The target is an HTH iclR-type domain-containing protein, with the sequence: MTFPHEPYAVAQLAMSQLKSAIYLLLKDAKSVGMKNSEIGRALGIYTGHVEHEGHISRTLLSIMEAEGVVEQNKETKLWSLKKI

The starting design is a 93-residue minibinder, with the sequence: MSPMTRLIIEAALFVIKLLKEEKGKRVDKRLRYFIKNQVRAFVLKKVFKEGIKFSPKERDLLYAIVDKIVYKFTKAYNRAVRAANGGKEQDDD

Predicted complex (target, then binder):
């Protein structure tokens, strides 16, 4: 990487900040949790074609779930910080 | 001082600043994850703003060092918090 505006660095910064934002939302939601659509709307990333508006936040939540920081209730579909 | 060394020092100082904001609250795995992402963002902003150029290997090293700093500093902070709150964490019985 030879240029300071290199797309890789921009993308890594964006990913770190989006993960931080989701953490903050779920921290405030406590044990109640949030729907994927609520997360997407709160962060302004609920956009795109009909029925696909939530894909961005859903993908981020899946990543954070795999990293062990969030979990989804299978009955309510609500996302929350993983219980420890 | 190399750019890598300077960024490492700045990252460590930033972790200390973030931990002061916790005001005696324990840092669990979830909060550590948030702190890690904040420190990474802080460092990447400096790399971007200052035009620092890293090879792929240097980037991997920087990320690994940032993660280690966050882990070690949050663990040391938690140890101090437990000691201040009654002091029975480490081995608890």
């Amino acid at each position: 990487m030879t240029f300071p505006h290199e797309p890789y660095a921009v993308a890594q910064l964006a990913m770190s900040q989006l993960k931080s934002a989701i953490y903050l939302l779920l921290k405030d939601a406590k044990s109640v949790g949030m729907k994927n659509s609520e997360i997407g709307r709160a962060l302004g990333i609920y956009t795109g074609h009909v029925e696909h508006e939530g894909h961005i936040s859903r993908t981020l939540l899946s990543i954070m779930e795999a990293e062990g920081v969030v979990e989804q209730n299978k009955e309510t579909k609500l996302w929350s910080l993983k219980k420890i | 001082m190399s750019p890598m060394t300077r960024l490492i020092i700045e990252a460590a100082l930033f972790v200390i600043k973030l931990l002061k904001e916790e005001k005696g609250k324990r840092v669990d795995k979830r909060l550590r994850y948030f702190i890690k992402n904040q420190v990474r963002a802080f460092v990447l902003k400096k790399v971007f703003k200052e035009g620092i150029k890293f090879s792929p290997k240097e980037r991997d090293l920087l990320y690994a060092i940032v993660d280690k700093i966050v882990y070690k500093f949050t663990k040391a902070y938690n140890r101090a918090v437990r000691a201040a709150n009654g002091g029975k964490e480490q081995d608890d019985d």

All structures and binding effects described here are computed predictions, not measurements.

The first round changes Y to L at position 63, in the binder's third helix, and there is reason to expect that binding becomes neither stronger nor weaker. Neither version can be placed reliably on the target, so there are no contacts to compare. The starting design remains the incumbent, the best design so far, on which the next edits are made.

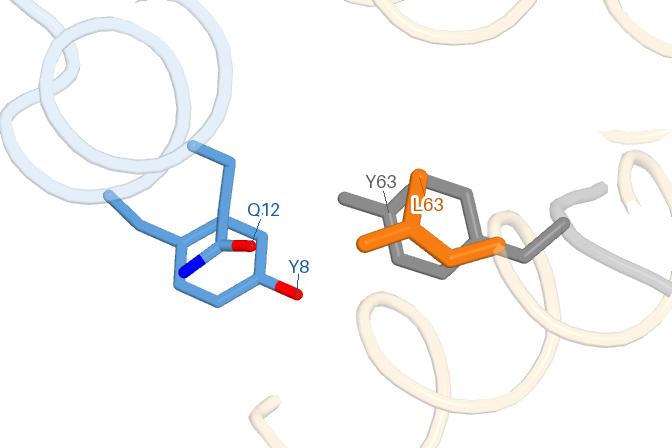
Y to L at binder position 63 near target Y8 and Q12, with the old side chain in gray, the new one in orange and target residues in blue. These views use one predicted model apiece and draw its polar contacts as dashes; the discussion ignores those that don't recur across predictions.

Round 2 combines Y to F at position 33 and F to I at position 48, both in the second helix, with Y to L at position 63. Together these edits are predicted to favor binding strongly. The binder now takes a well-defined pose: its F33 rests against target K19, M64, E67 and V69, its I48 against A9, V10 and L13, and its L63 against Q12. Removing a hydroxyl may suit the partly nonpolar first patch, and a smaller aliphatic side chain may fit the second better than a ring, but no single edit can take the credit. All three are carried forward.

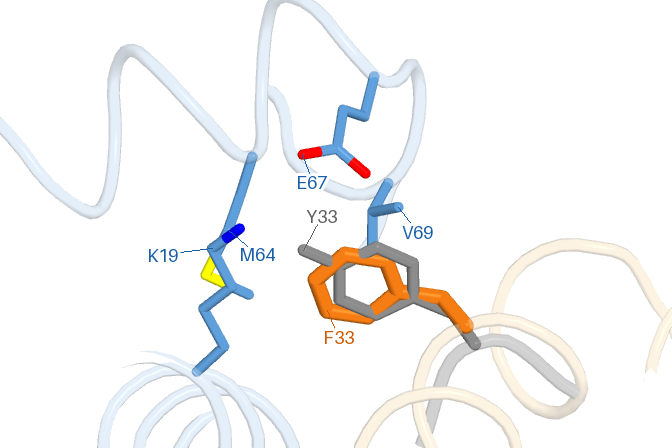
Y to F at position 33, with target K19, M64, E67 and V69.

In round 3, A to F at position 41 in the second helix seems to disfavor the modelled complex strongly relative to the incumbent. The binder's alanine only grazes target L13, S16 and Q17, and with phenylalanine no reliable pose remains. The helices probably approach too closely here to admit a ring, and alanine stays.

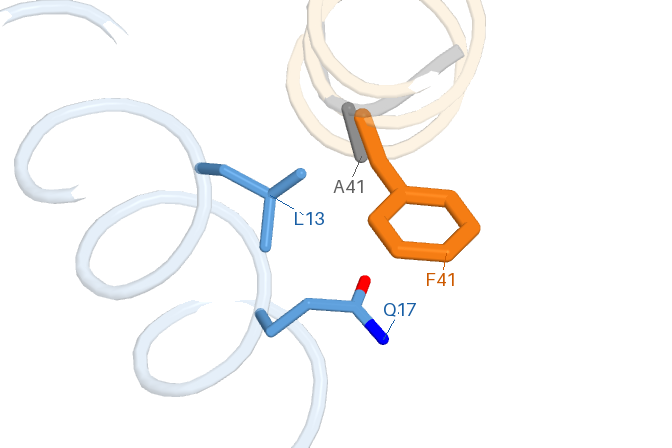
A to F at position 41, with target L13 and Q17.

The round 4 variant, D to V at position 92, brings no real gain or loss in predicted binding. The position lies in a loop near the binder's C-terminus, where neither side chain holds a steady contact with the target, which plausibly explains why losing the charge matters little. The incumbent is unchanged.

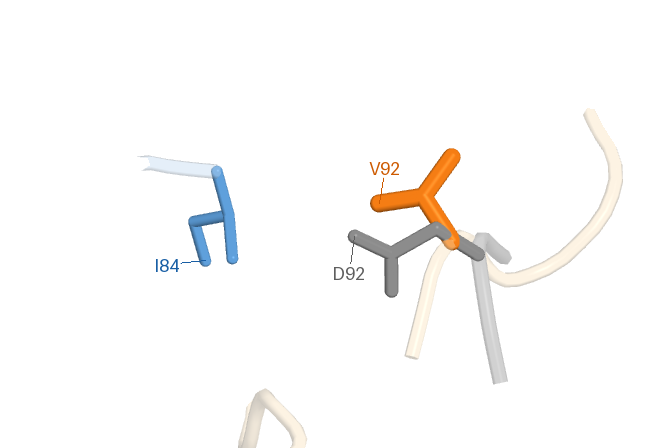
D to V at position 92, with target I84.

Round 5 changes R to H at position 30, N to S at position 37 and A to R at position 41, all in the second helix. In the prediction, the set appears to disfavor complex formation heavily. The incumbent's R30 lies against target L81 and I84 and hydrogen bonds to the backbone of K82, while its N37 touches target S16 and K19 and hydrogen bonds to S16. The variant has no dependable pose. Shortening these polar side chains or crowding position 41 could each be responsible, and none of the edits is kept.

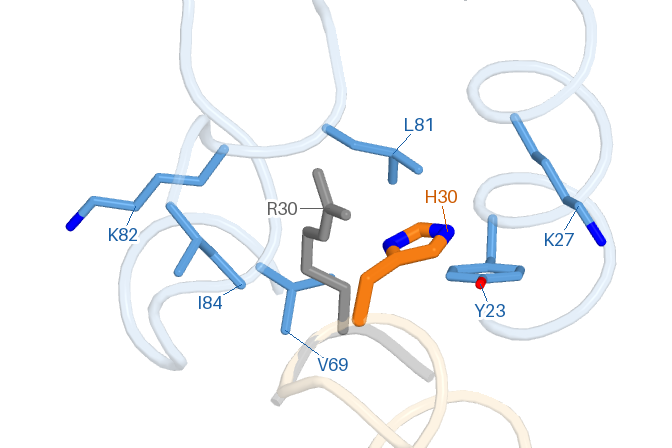
R to H at position 30, with the variant laid onto the incumbent's pose beside target Y23, K27, V69, L81, K82 and I84.

In round 6, the variant with L to I at position 44 in the second helix is predicted to bind far less tightly than the incumbent. Both isomers touch target A9, Q12 and L13, but elsewhere the binder's N37 loses its hydrogen bond to target S16, and its I48 loses target V10. Branching closer to the backbone may shift how the helix sits, disturbing contacts on either side. Leucine is retained.

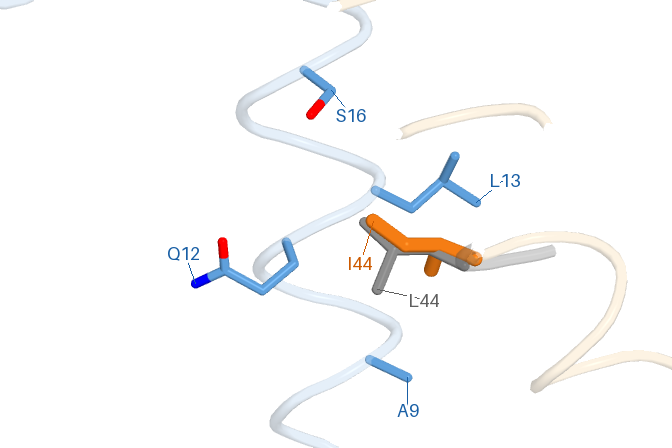
L to I at position 44, with target A9, Q12, L13 and S16.

Round 7 changes K to E at position 29, R to V at position 30 and F to W at position 33, all in the second helix, and binding is expected to be about as strong as before. Binder residue 29 moves from target G68 to I84. The valine meets target Y23, V69 and I84 but cannot reproduce arginine's bond to K82, while the tryptophan adds contact with target Y23 and a hydrogen bond to E67. The binder also loses its K36 salt bridge to target E67 and its N37 bond to target S16. Gains and losses may cancel, and the incumbent stands.

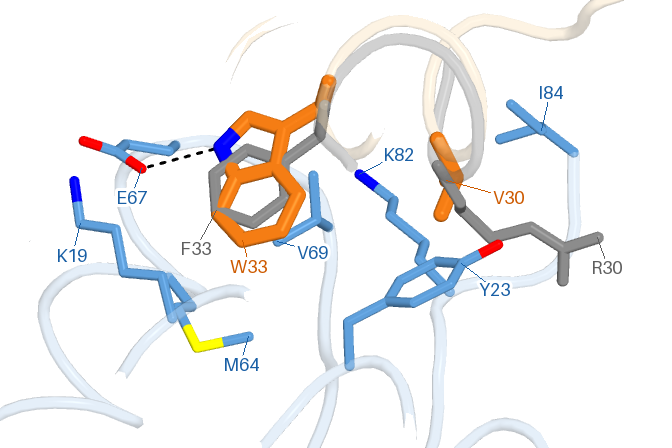
F to W at position 33 and R to V at position 30, with target K19, Y23, M64, E67, V69, K82 and I84.

Round 8 joins R to F at position 30 and K to H at position 36 with D to G at position 60 in the third helix. These edits within the binding region are computed to disfavor binding greatly. In the incumbent, R30 bonds to the target's K82 backbone, K36 pairs with target E67, and D60 hydrogen bonds to target Y8. The variant cannot be placed with confidence. Removing these polar links together is a plausible cause, and glycine may also loosen the helix, but the effects cannot be separated. The set is discarded.

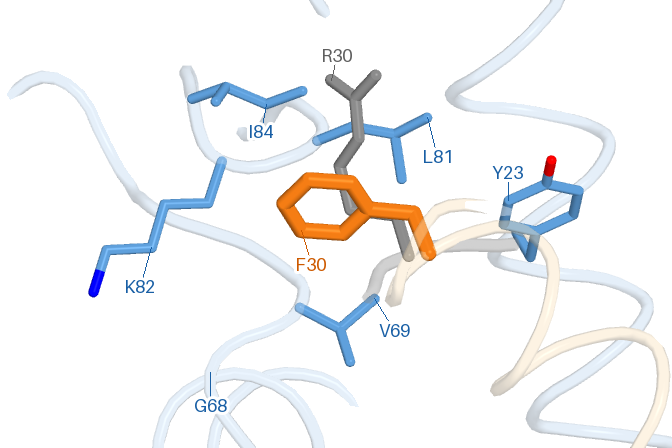
R to F at position 30, with target Y23, G68, V69, L81, K82 and I84.

Round 9 changes L to S at position 31 in the second helix: predicted binding deteriorates sharply against the incumbent. Either side chain only brushes target Y23, so direct contact does not explain the result. Elsewhere, the binder's D28 loses target I84, its F33 loses E67, and its N37 loses the bond to S16. Leucine may support the binder's own fold in a way that small, polar serine cannot, and it stays.

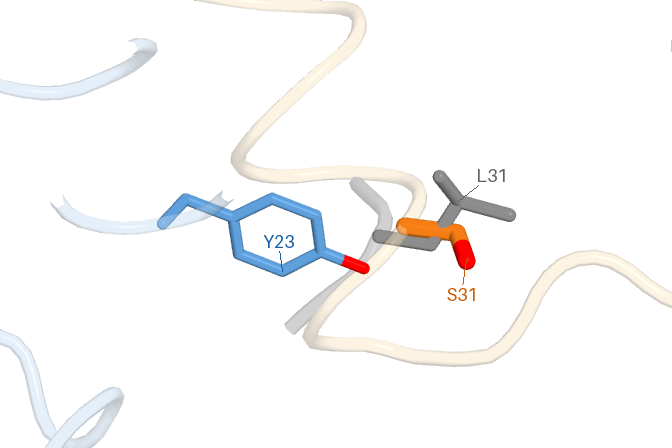
L to S at position 31, with target Y23.

The round 10 variant, N to Y at position 37, is predicted to bind better and becomes the incumbent. The asparagine touches target S16 and K19 and hydrogen bonds to S16, whereas the tyrosine touches both, extends to S20 and bonds to target E67 instead. The binder's R30 gains packing against target K82, although its F33 loses K19 and M64 and its K36 loses the salt bridge. A broad ring with a far-reaching hydroxyl apparently outweighs those losses.

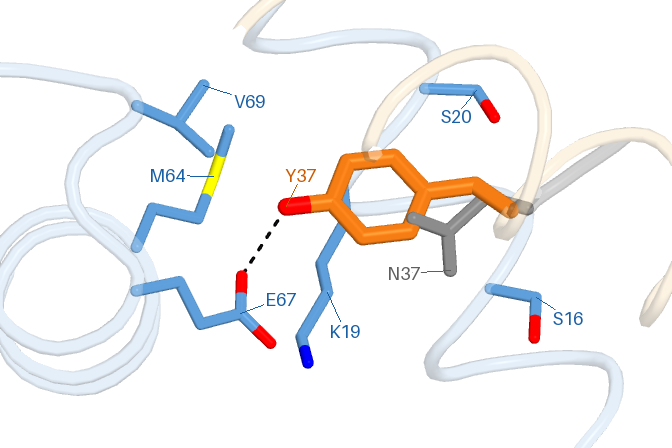
N to Y at position 37, with target S16, K19, S20, M64, E67 and V69.

In round 11, R to N at position 30 seems to disfavor the computed complex strongly relative to the incumbent. Asparagine preserves the hydrogen bond to the target's K82 backbone, but its packing moves from target L81 and K82 to V69 and I84. The bond alone therefore appears insufficient. Arginine's reach or charge may be what counts, in which case the accompanying edits in round 7 may have compensated for its absence. Arginine is kept.

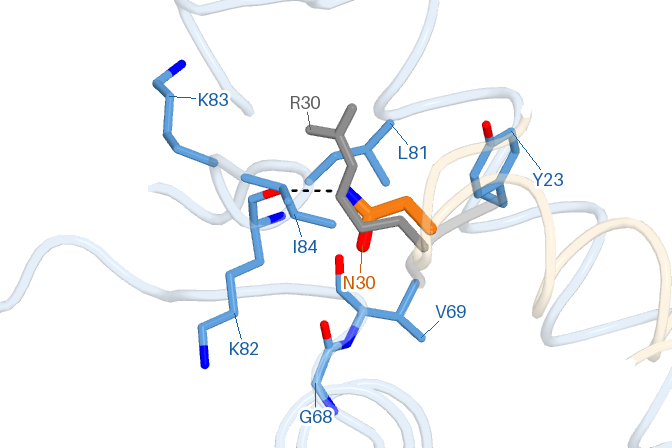
R to N at position 30, with target Y23, V69 and L81 through I84.

In round 12, the variant with L to S at position 44 is expected to bind less tightly than the incumbent. Serine still meets target Q12 and L13 but loses A9, which the binder's V47 now touches. Taken with the isoleucine result, this suggests that the site rewards both the nonpolar bulk and the particular shape of leucine. The edit is not adopted.

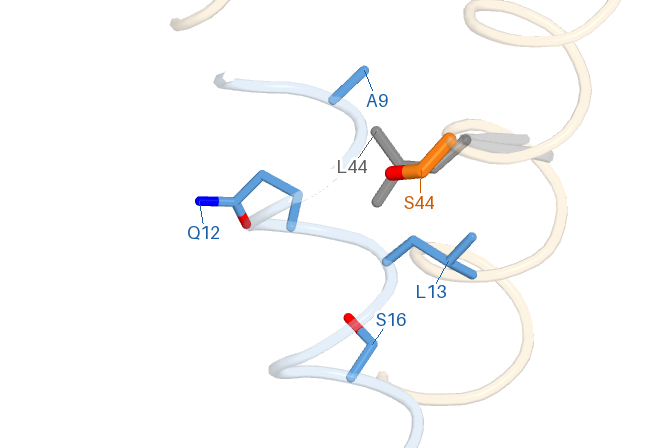
L to S at position 44, with target A9, Q12, L13 and S16.

Round 13 changes R to I at position 59 in the third helix, and there is reason to expect stronger binding. Both side chains lie against target Y8, but with isoleucine the binder's P56 and D60 also pack against that residue. Meanwhile its L63 loses contact with target Y8, and its Y37 with target S16. A compact nonpolar side chain may let the aromatic ring settle more closely against this part of the helix. The edit is carried forward.

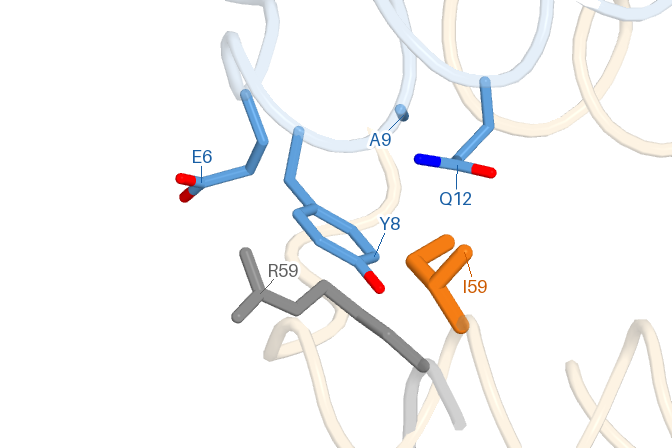
R to I at position 59, with target E6, Y8, A9 and Q12.

In round 14, L to M at position 63 has an essentially neutral influence on modelled binding. Leucine touches target Q12, whereas the more flexible methionine makes no lasting contact with the target. That contact thus seems to contribute little, and the incumbent keeps its leucine.

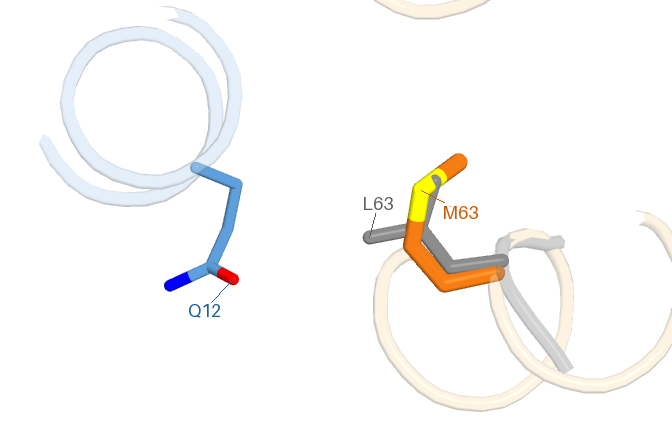
L to M at position 63, with target Q12.

Round 15 changes R to H at position 30, this time alone: predicted binding falls far below that of the incumbent. Histidine keeps the backbone hydrogen bond and the contacts with target K82 and I84, but exchanges L81 for Y23 and V69, and the binder's K36 regains its salt bridge to target E67. The contacts do not readily account for so large a decline. As with asparagine, losing the positive charge or the reach to target L81 may be the cause. Arginine remains.

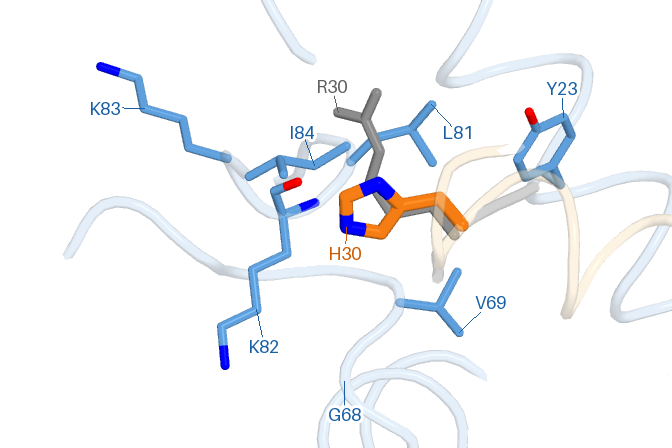
R to H at position 30, with target Y23, V69 and L81 through I84.

The round 16 variant, I to L at position 48, shows neither gain nor loss in predicted binding. Isoleucine touches target H5, A9, V10 and L13, while leucine keeps only A9 and V10. Covering those small nonpolar residues may be enough, making this position more tolerant of an isomer than position 44. The incumbent is retained.

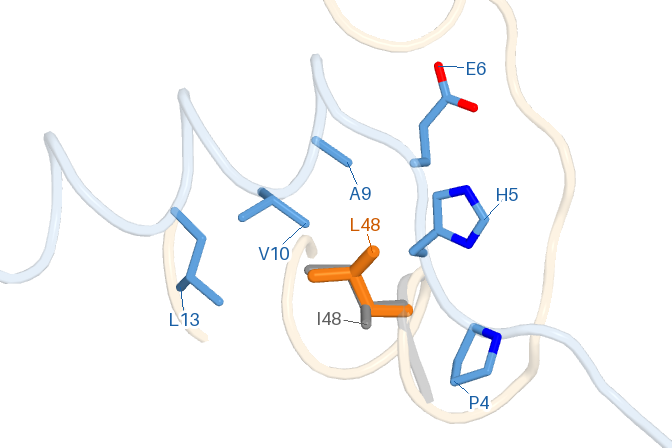
I to L at position 48, with target P4, H5, E6, A9, V10 and L13.

The best design overall is the round 13 variant, which has a confidently modelled interface and far better predicted binding than the start. It carries Y to F at position 33, N to Y at position 37, F to I at position 48, R to I at position 59 and Y to L at position 63.

Its sequence is: MSPMTRLIIEAALFVIKLLKEEKGKRVDKRLRFFIKYQVRAFVLKKVIKEGIKFSPKEIDLLLAIVDKIVYKFTKAYNRAVRAANGGKEQDDD

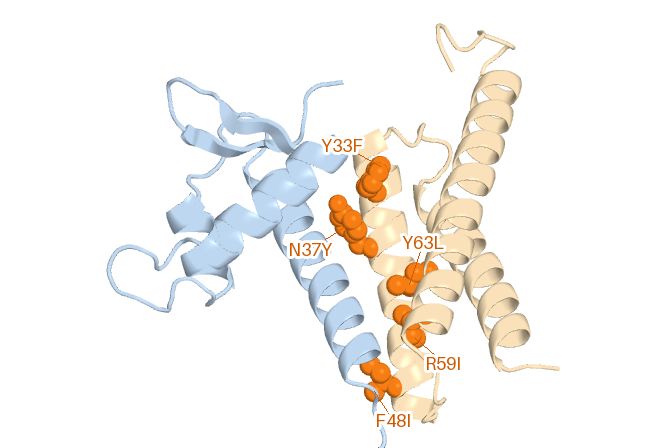
The whole final complex, with the target in pale blue, the binder in pale orange and the side chains that differ from the start as orange spheres.

Against this target, the predictions favor a binder whose second helix carries most of the interface. At one end they prefer arginine at position 30, reaching target L81 and bonding to the K82 backbone, with the binder's nearby D28 against target I84. In the middle they favor aromatic side chains: F33 against target E67 and V69, Y37 across target K19 and S20 with a hydrogen bond to E67, and F34, which no round varies, against target S20, Y23 and L24. Farther along, they favor a small residue at position 41, leucine at 44, and isoleucine or leucine at 48, facing the target's nonpolar patch of A9, V10 and L13. On the third helix they prefer isoleucine to arginine at position 59, where it joins the binder's P56 and hydrogen-bonding D60 around target Y8, while position 63 accepts leucine or methionine.

The predictions disfavor bulk at binder position 41, isoleucine or serine at 44, asparagine or histidine at 30, and serine in place of leucine at 31, even though that residue scarcely meets the target.